# Mutating a nanobody against a Bacteroidota GRAM domain-containing protein

A tryptophan on one of the target's strands was the landmark of this site, and residues from all three CDRs of the starting nanobody gathered around it. The target was a GRAM domain-containing protein from Bacteroidota, possibly just one domain of it. The structures were computed, and every effect described here rests on a model's assessment of the interface, with nothing measured.

Target: MLTPDEHIEIEDTTNLWRGIEAVGGKLYLTNKKLVFKPHKLNIQKGQINIHYNNITEIRKRKTAKVIDNGIQIKTHDGNEFNFVINEREKWIEKLNNKIK

Starting nanobody: QVQLQESGGGLVQAGGSLRLSCAGSGRFDIINLMAWFRQAPGKEREFVSSIFTENGFTVYRDSVKGRFTIARDNAANAVYLQMNSLKPEDTAVYYCAAFNAALDPWYWGQGTQVTVSS

Predicted starting complex, target first:
Amino acid sequence: MLTPDEHIEIEDTTNLWRGIEAVGGKLYLTNKKLVFKPHKLNIQKGQINIHYNNITEIRKRKTAKVIDNGIQIKTHDGNEFNFVINEREKWIEKLNNKIK
Amino acid sequence: QVQLQESGGGLVQAGGSLRLSCAGSGRFDIINLMAWFRQAPGKEREFVSSIFTENGFTVYRDSVKGRFTIARDNAANAVYLQMNSLKPEDTAVYYCAAFNAALDPWYWGQGTQVTVSS
Repeated sequence: MLTPDEHIEIEDTTNLWRGIEAVGGKLYLTNKKLVFKPHKLNIQKGQINIHYNNITEIRKRKTAKVIDNGIQIKTHDGNEFNFVINEREKWIEKLNNKIK
Repeated sequence: QVQLQESGGGLVQAGGSLRLSCAGSGRFDIINLMAWFRQAPGKEREFVSSIFTENGFTVYRDSVKGRFTIARDNAANAVYLQMNSLKPEDTAVYYCAAFNAALDPWYWGQGTQVTVSS
């Protein structure tokens, strides 16, 4: 949920790995947080908010061990989020600027 | 548990087009993505294109971007590769592949030969 002074800077189609399932959705970079919204949303699950101050690490990740389009994001609570995204260098650059 | 059968390869002149097909059978409910790879004689197998089963997200090797298009028919468990503006360096055996994240294996087809003459 966006606050009054929050806005979306970039967005794109993504897949998020949830165990062995690749959940399709949209990834939004706002001035305050990263938001994942699944295409097939159910009220109890799916949407994920990752505030920049909770991020401890951003790494490149290979999809299926061969495709250079993955981003791994780790947070202070020990959670790990593995996204598949086009133009990942653009996303990594913007994320690194937010967590400085 | 998953079998893949490629077709549509052949000989074509440079600048021409071919459409590869891959028919899948077996446990396709567990497949996360399908892909095309290729291997030229004396070279390592290389990734060409992939498509995710859930939302149709596509990826292309830079050298084929704009010339090749991957498409999927979920009802038929099929994937296609439309190859336009073919070049001699596209000559290879093309393999259809499917990926299952649960076991982390690629399932492979037998391959279909594509030969592009100058």

Numbering runs sequentially along each chain and follows no antibody scheme. The tryptophan, target W17, touched the nanobody's N32, F52 and A101. CDR2 lay across the neighbouring strands, while CDR3 and the framework residues F37 and F47 met the target loop from A64 to I67. Each mutant was made from the best design so far, the incumbent, and compared with it. All mutations were in the nanobody.

## F57V

F57V was predicted to bind much more weakly. In CDR2, F57 had rested against target T13, V84, I85 and N86, and with valine the model could not place the nanobody reliably. A short, branched side chain probably could not span the patch the ring had covered. The starting design remained the incumbent.

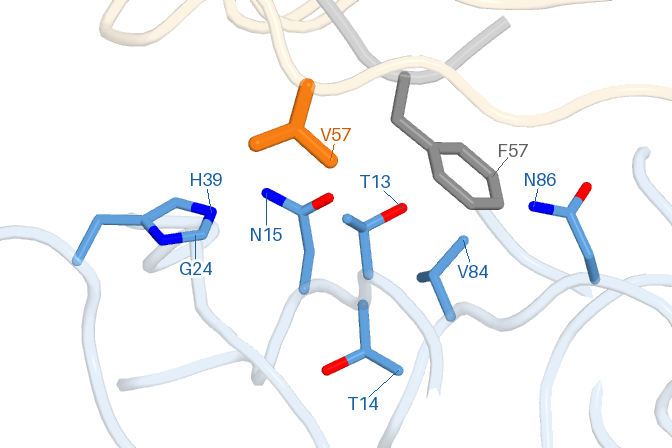
F57V near target T13, V84 and N86, with the old side chain in gray, the new one in orange and target residues in blue. Each close-up shows one of several predicted models, with close polar atoms joined by dashes; the text follows the consensus of the predictions, so the two can differ.

## E54Y and F99E

With E54Y and F99E together, the modelled interaction got far weaker. E54 in CDR2 had hydrogen-bonded to the backbone of target G24 and formed a salt bridge with K40, while F99 in CDR3 had leaned on target A64. No dependable binding mode emerged, so the added bulk at 54, the charge at 99 or both could have been responsible. Neither was kept.

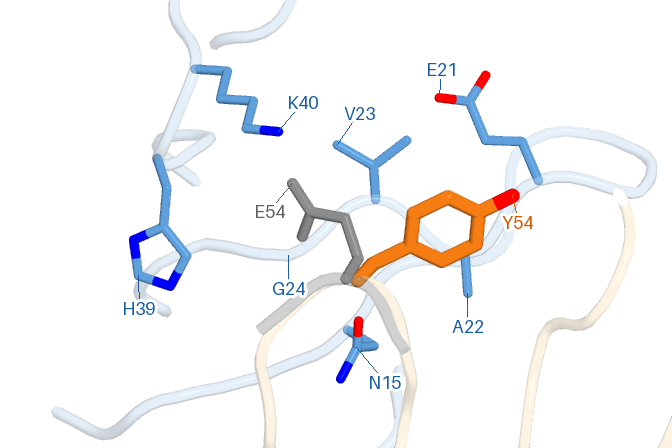
E54Y laid onto the earlier design's pose, near target G24, H39 and K40.

## F52L

F52L was predicted to be very harmful and was dropped. The CDR2 ring had sat among target N15, W17, A22, T63 and V84, and the leucine mutant had no convincing placement. Since leucine is also hydrophobic, the pocket seemed to need the size and flat shape of phenylalanine as well.

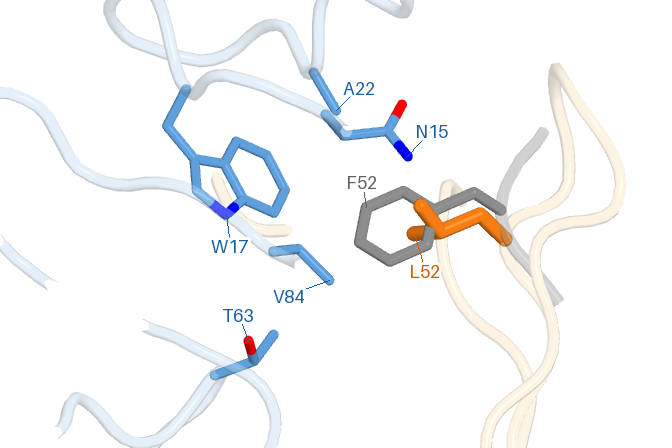
F52L among target N15, W17, A22, T63 and V84.

## E54S

E54S was predicted to bind much more tightly and became the incumbent. Serine gave up glutamate's hydrogen bond to target G24 and its salt bridge with K40, and hydrogen-bonded to target N15 instead. An exposed salt bridge often contributes little, and a short, neutral side chain may have let CDR2 settle more comfortably against the strands.

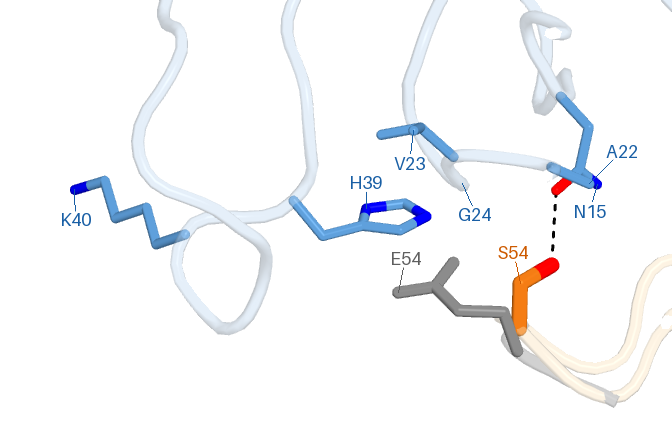
E54S beside target N15, G24 and K40.

## G56D

G56D left predicted binding about the same. Neither glycine nor aspartate at this CDR2 position touched the target consistently. Over in CDR3, D104 regained a salt bridge with target K65 that the starting design had also made, but this brought no clear advantage, and glycine stayed.

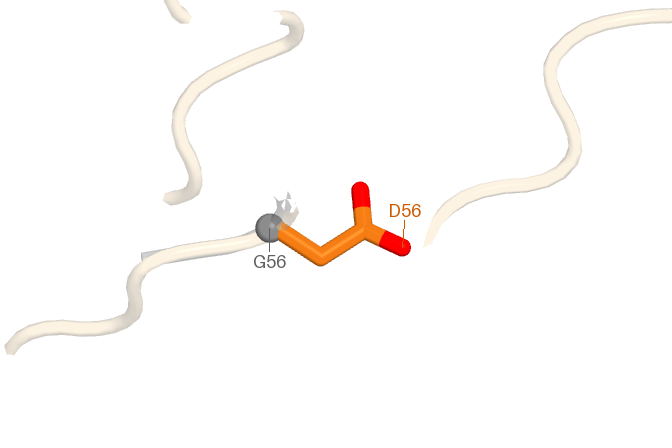
G56D, with no target residue close enough to be drawn.

## F57I

By the model, F57I was far less likely to bind. The incumbent's ring touched target T13, T14, V84, I85 and N86, whereas isoleucine, like valine, left the docking uncertain. One more carbon apparently did not replace a broad aromatic face, so F57 was retained.

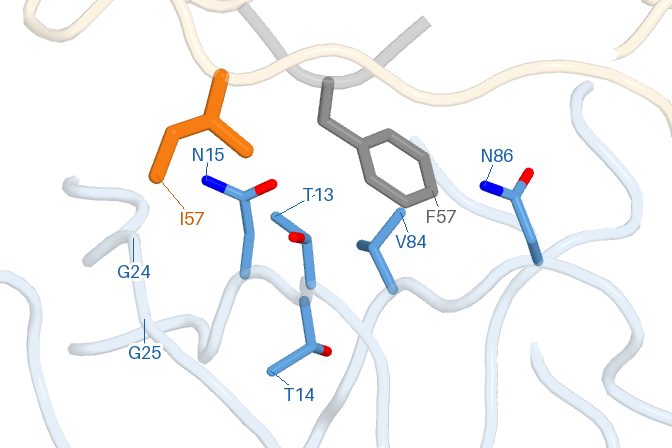
F57I near target T13, T14, V84 and N86.

## N100S and P105F

The CDR3 pair N100S and P105F was predicted to strengthen binding, and both were carried forward. Position 100 made no lasting target contact before or after, and F105 lost the proline's contact with target K65. The neighbouring D104, however, now lay against K65, adding a salt bridge and a backbone hydrogen bond. The loop may have shifted to present D104 better, though neither mutation could be credited alone.

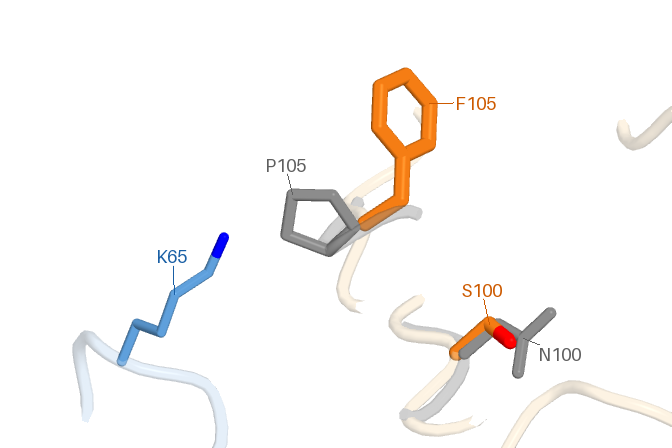
P105F and N100S, with target K65.

## F52R and S54D

Combining F52R with S54D made the modelled interaction much weaker, and the incumbent stood. The pair replaced the ring beside target W17 and the hydroxyl bonded to target N15, and the complex could no longer be modelled with confidence. Burying arginine in that largely nonpolar pocket was plausibly costly, but the returning acid at 54 could also have contributed.

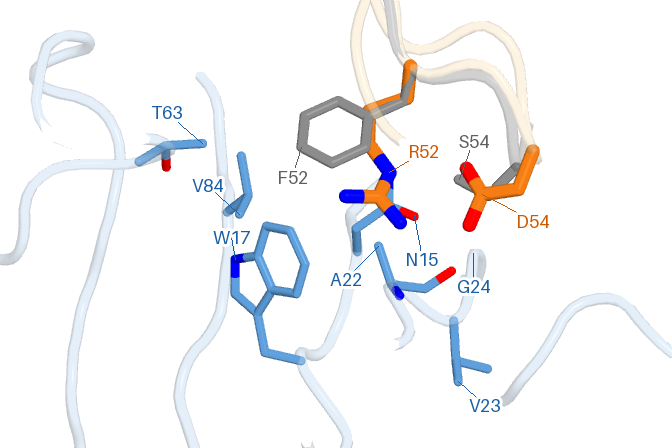
F52R and S54D laid onto the earlier design's pose, near target N15, W17, A22 and V84.

## G56S and L103E

G56S with L103E was predicted to be harmless, with no clear gain. Neither position, one in CDR2 and one in CDR3, engaged the target steadily before or after, which probably explained the tolerance. The pair was not adopted.

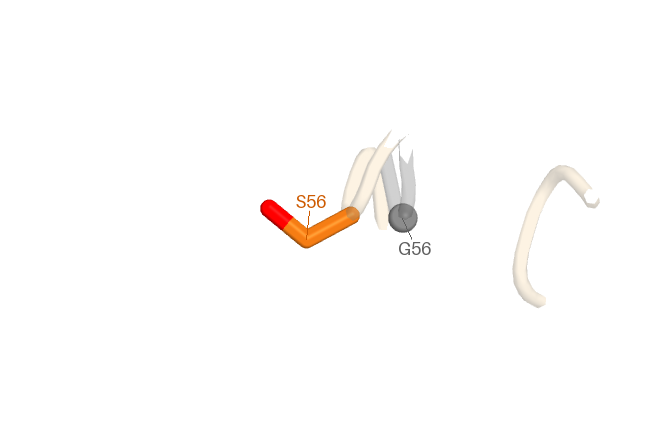
G56S, with no target residue near enough to be shown.

## N55P and V59I

The CDR2 mutations N55P and V59I were predicted to weaken binding greatly and were discarded. N55 had hydrogen-bonded to target N15, H39 and the backbone of T14. Proline still touched G24 and H39 but made none of those bonds, and the nanobody's S54 lost N15 while F52 lost T63. I59 met target N69 and N86 more firmly than valine had, and W106 reached target I67. The lost polar network was the likelier cause, although the mutations were not tested separately.

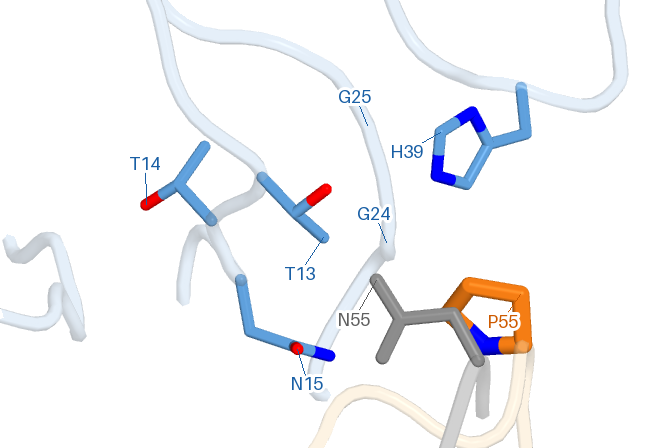
N55P near target T14, N15, G24 and H39.

## F57Y

F57Y was predicted to bind far more weakly and was set aside. Tyrosine kept the contacts with target T13, V84 and I85 and hydrogen-bonded to both the side chain and backbone of N86. It no longer touched T14, however, and the nanobody's F52 lost target T63. Accommodating the hydroxyl may have nudged CDR2 out of its best fit, though these modest changes did not fully explain so large an effect.

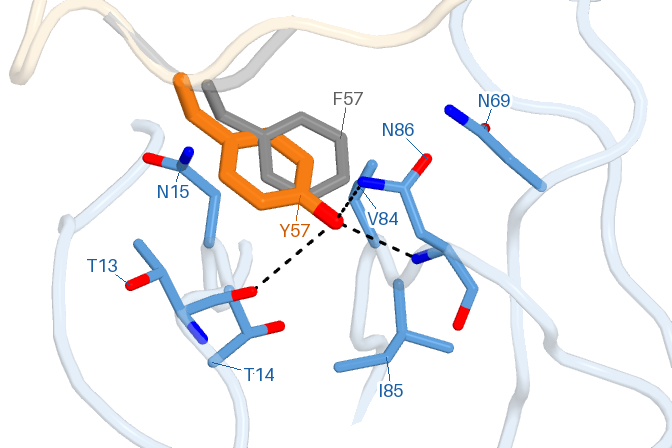
F57Y near target T13, V84, I85 and N86.

## W106M

W106M was predicted to be harmful, so tryptophan stayed. In CDR3 it had covered target A64 and V66 and hydrogen-bonded to the A64 backbone. Methionine touched I67 instead, and the nanobody shifted. Its F37, F47 and S50 found new contacts with target I67, D68 and N69, respectively, while N32 lost its packing against W17, F52 lost T63 and S54 lost N15. The rigid indole appeared to help hold the whole nanobody in register.

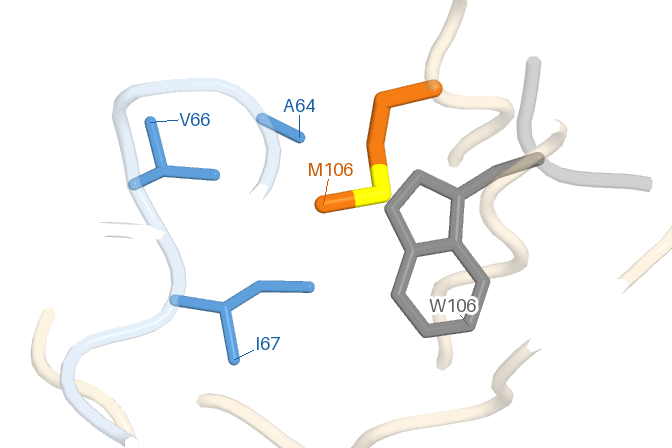
W106M beside target A64, V66 and I67.

## F52Y and D104S

F52Y with D104S was much less likely to bind, according to the model, which found no trustworthy arrangement for the complex. One mutation added a hydroxyl to the ring beside target W17, and the other removed the charge paired with target K65. Either could have been damaging, and both were rejected.

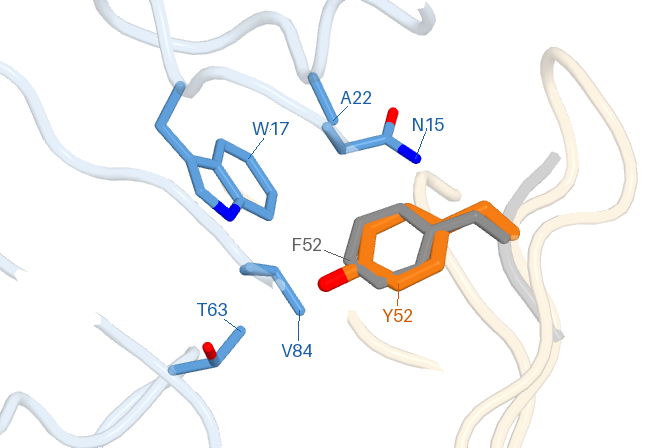
F52Y among target N15, W17, A22, T63 and V84.

## S54W and N55S

The modelled interaction got weaker with S54W and N55S, leaving the incumbent in place. W54 found no stable partner and gave up serine's bond to target N15. S55 still bonded to N15 but lost the asparagine's contacts with T14, G24 and H39, and the nanobody's F52 again lost target T63. Together the mutations thinned CDR2's hydrogen bonding, a plausible reason for the decline.

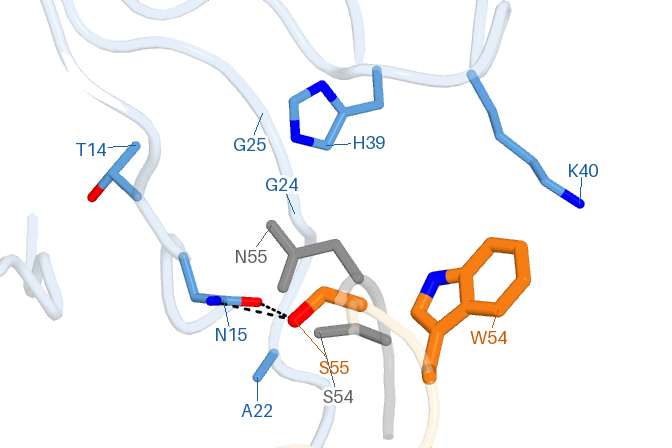
N55S and S54W near target T14, N15, G24 and H39.

## V59D

V59D was predicted to be helpful and gave a new incumbent. At this CDR2 position, valine had only grazed target I67, N69 and N86, whereas aspartate sat against N69 and hydrogen-bonded to it. The nanobody's W106 also gained target I67, while F57 lost T14. A carboxylate likely suited the asparagine's amide better than a loosely fitting hydrocarbon did.

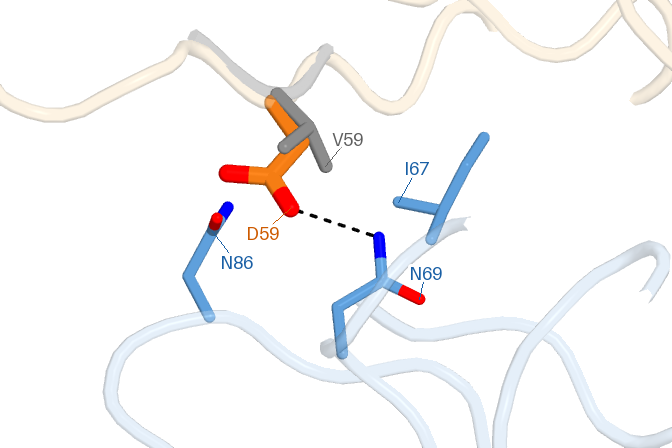
V59D near target I67, N69 and N86.

## A101T

A101T was predicted to weaken binding sharply and was not kept. Threonine preserved this CDR3 residue's contacts with target W17 and I20 and added a hydrogen bond to the I20 backbone. Elsewhere, the nanobody's N32 lost its packing against W17, S54 its bond to N15, and N55 its bond to H39. The larger, branched side chain may have acted as a wedge, loosening CDR1 and CDR2.

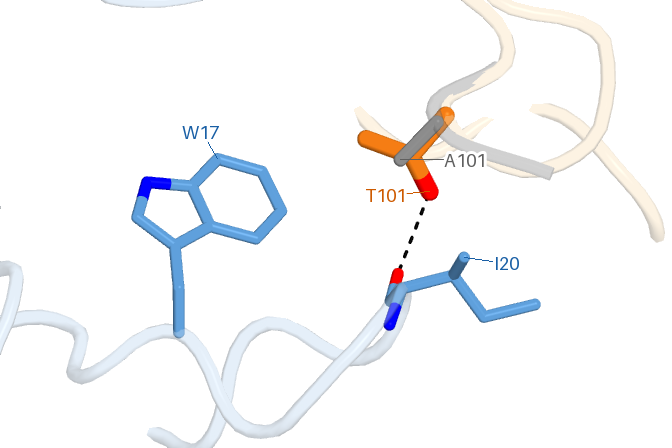
A101T beside target W17 and I20.

## The resulting design and the target's preferences

The best design carried E54S, V59D, N100S and P105F. Its interface was modelled with confidence, and it was predicted to bind much more tightly than the starting nanobody.

Final nanobody: QVQLQESGGGLVQAGGSLRLSCAGSGRFDIINLMAWFRQAPGKEREFVSSIFTSNGFTDYRDSVKGRFTIARDNAANAVYLQMNSLKPEDTAVYYCAAFSAALDFWYWGQGTQVTVSS

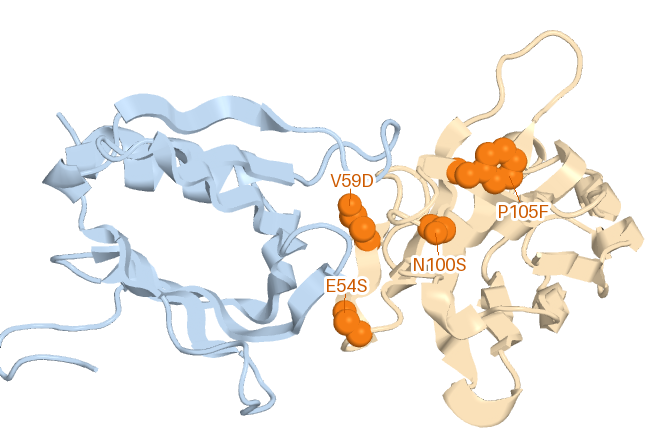
The whole final complex, with the target in pale blue, the nanobody in pale orange and the side chains that differ from the start as orange spheres.

The predictions favored three aromatic anchors on the nanobody: F52 beside target W17, F57 over V84 and I85, and W106 on the loop from A64 to I67. Around them, they favored short polar side chains, with S54 bonding to target N15, N55 to T14, N15 and H39, and D59 to N69. D104 paired with target K65 in the favored CDR3, alongside S100 and F105, though none of the three was changed alone. Positions 56 and 103 tolerated the substitutions tried.

The predictions argued against aliphatic replacements for the anchors, a hydroxyl on the ring at 57 and, less certainly, bulk or negative charge at 54 and the loss of asparagine at 55. They also favored keeping position 101 as small as alanine against target W17 and I20. At both 57 and 101, a new hydrogen bond came with much weaker predicted binding, so preserving the surrounding fit appeared to matter more than adding a bond.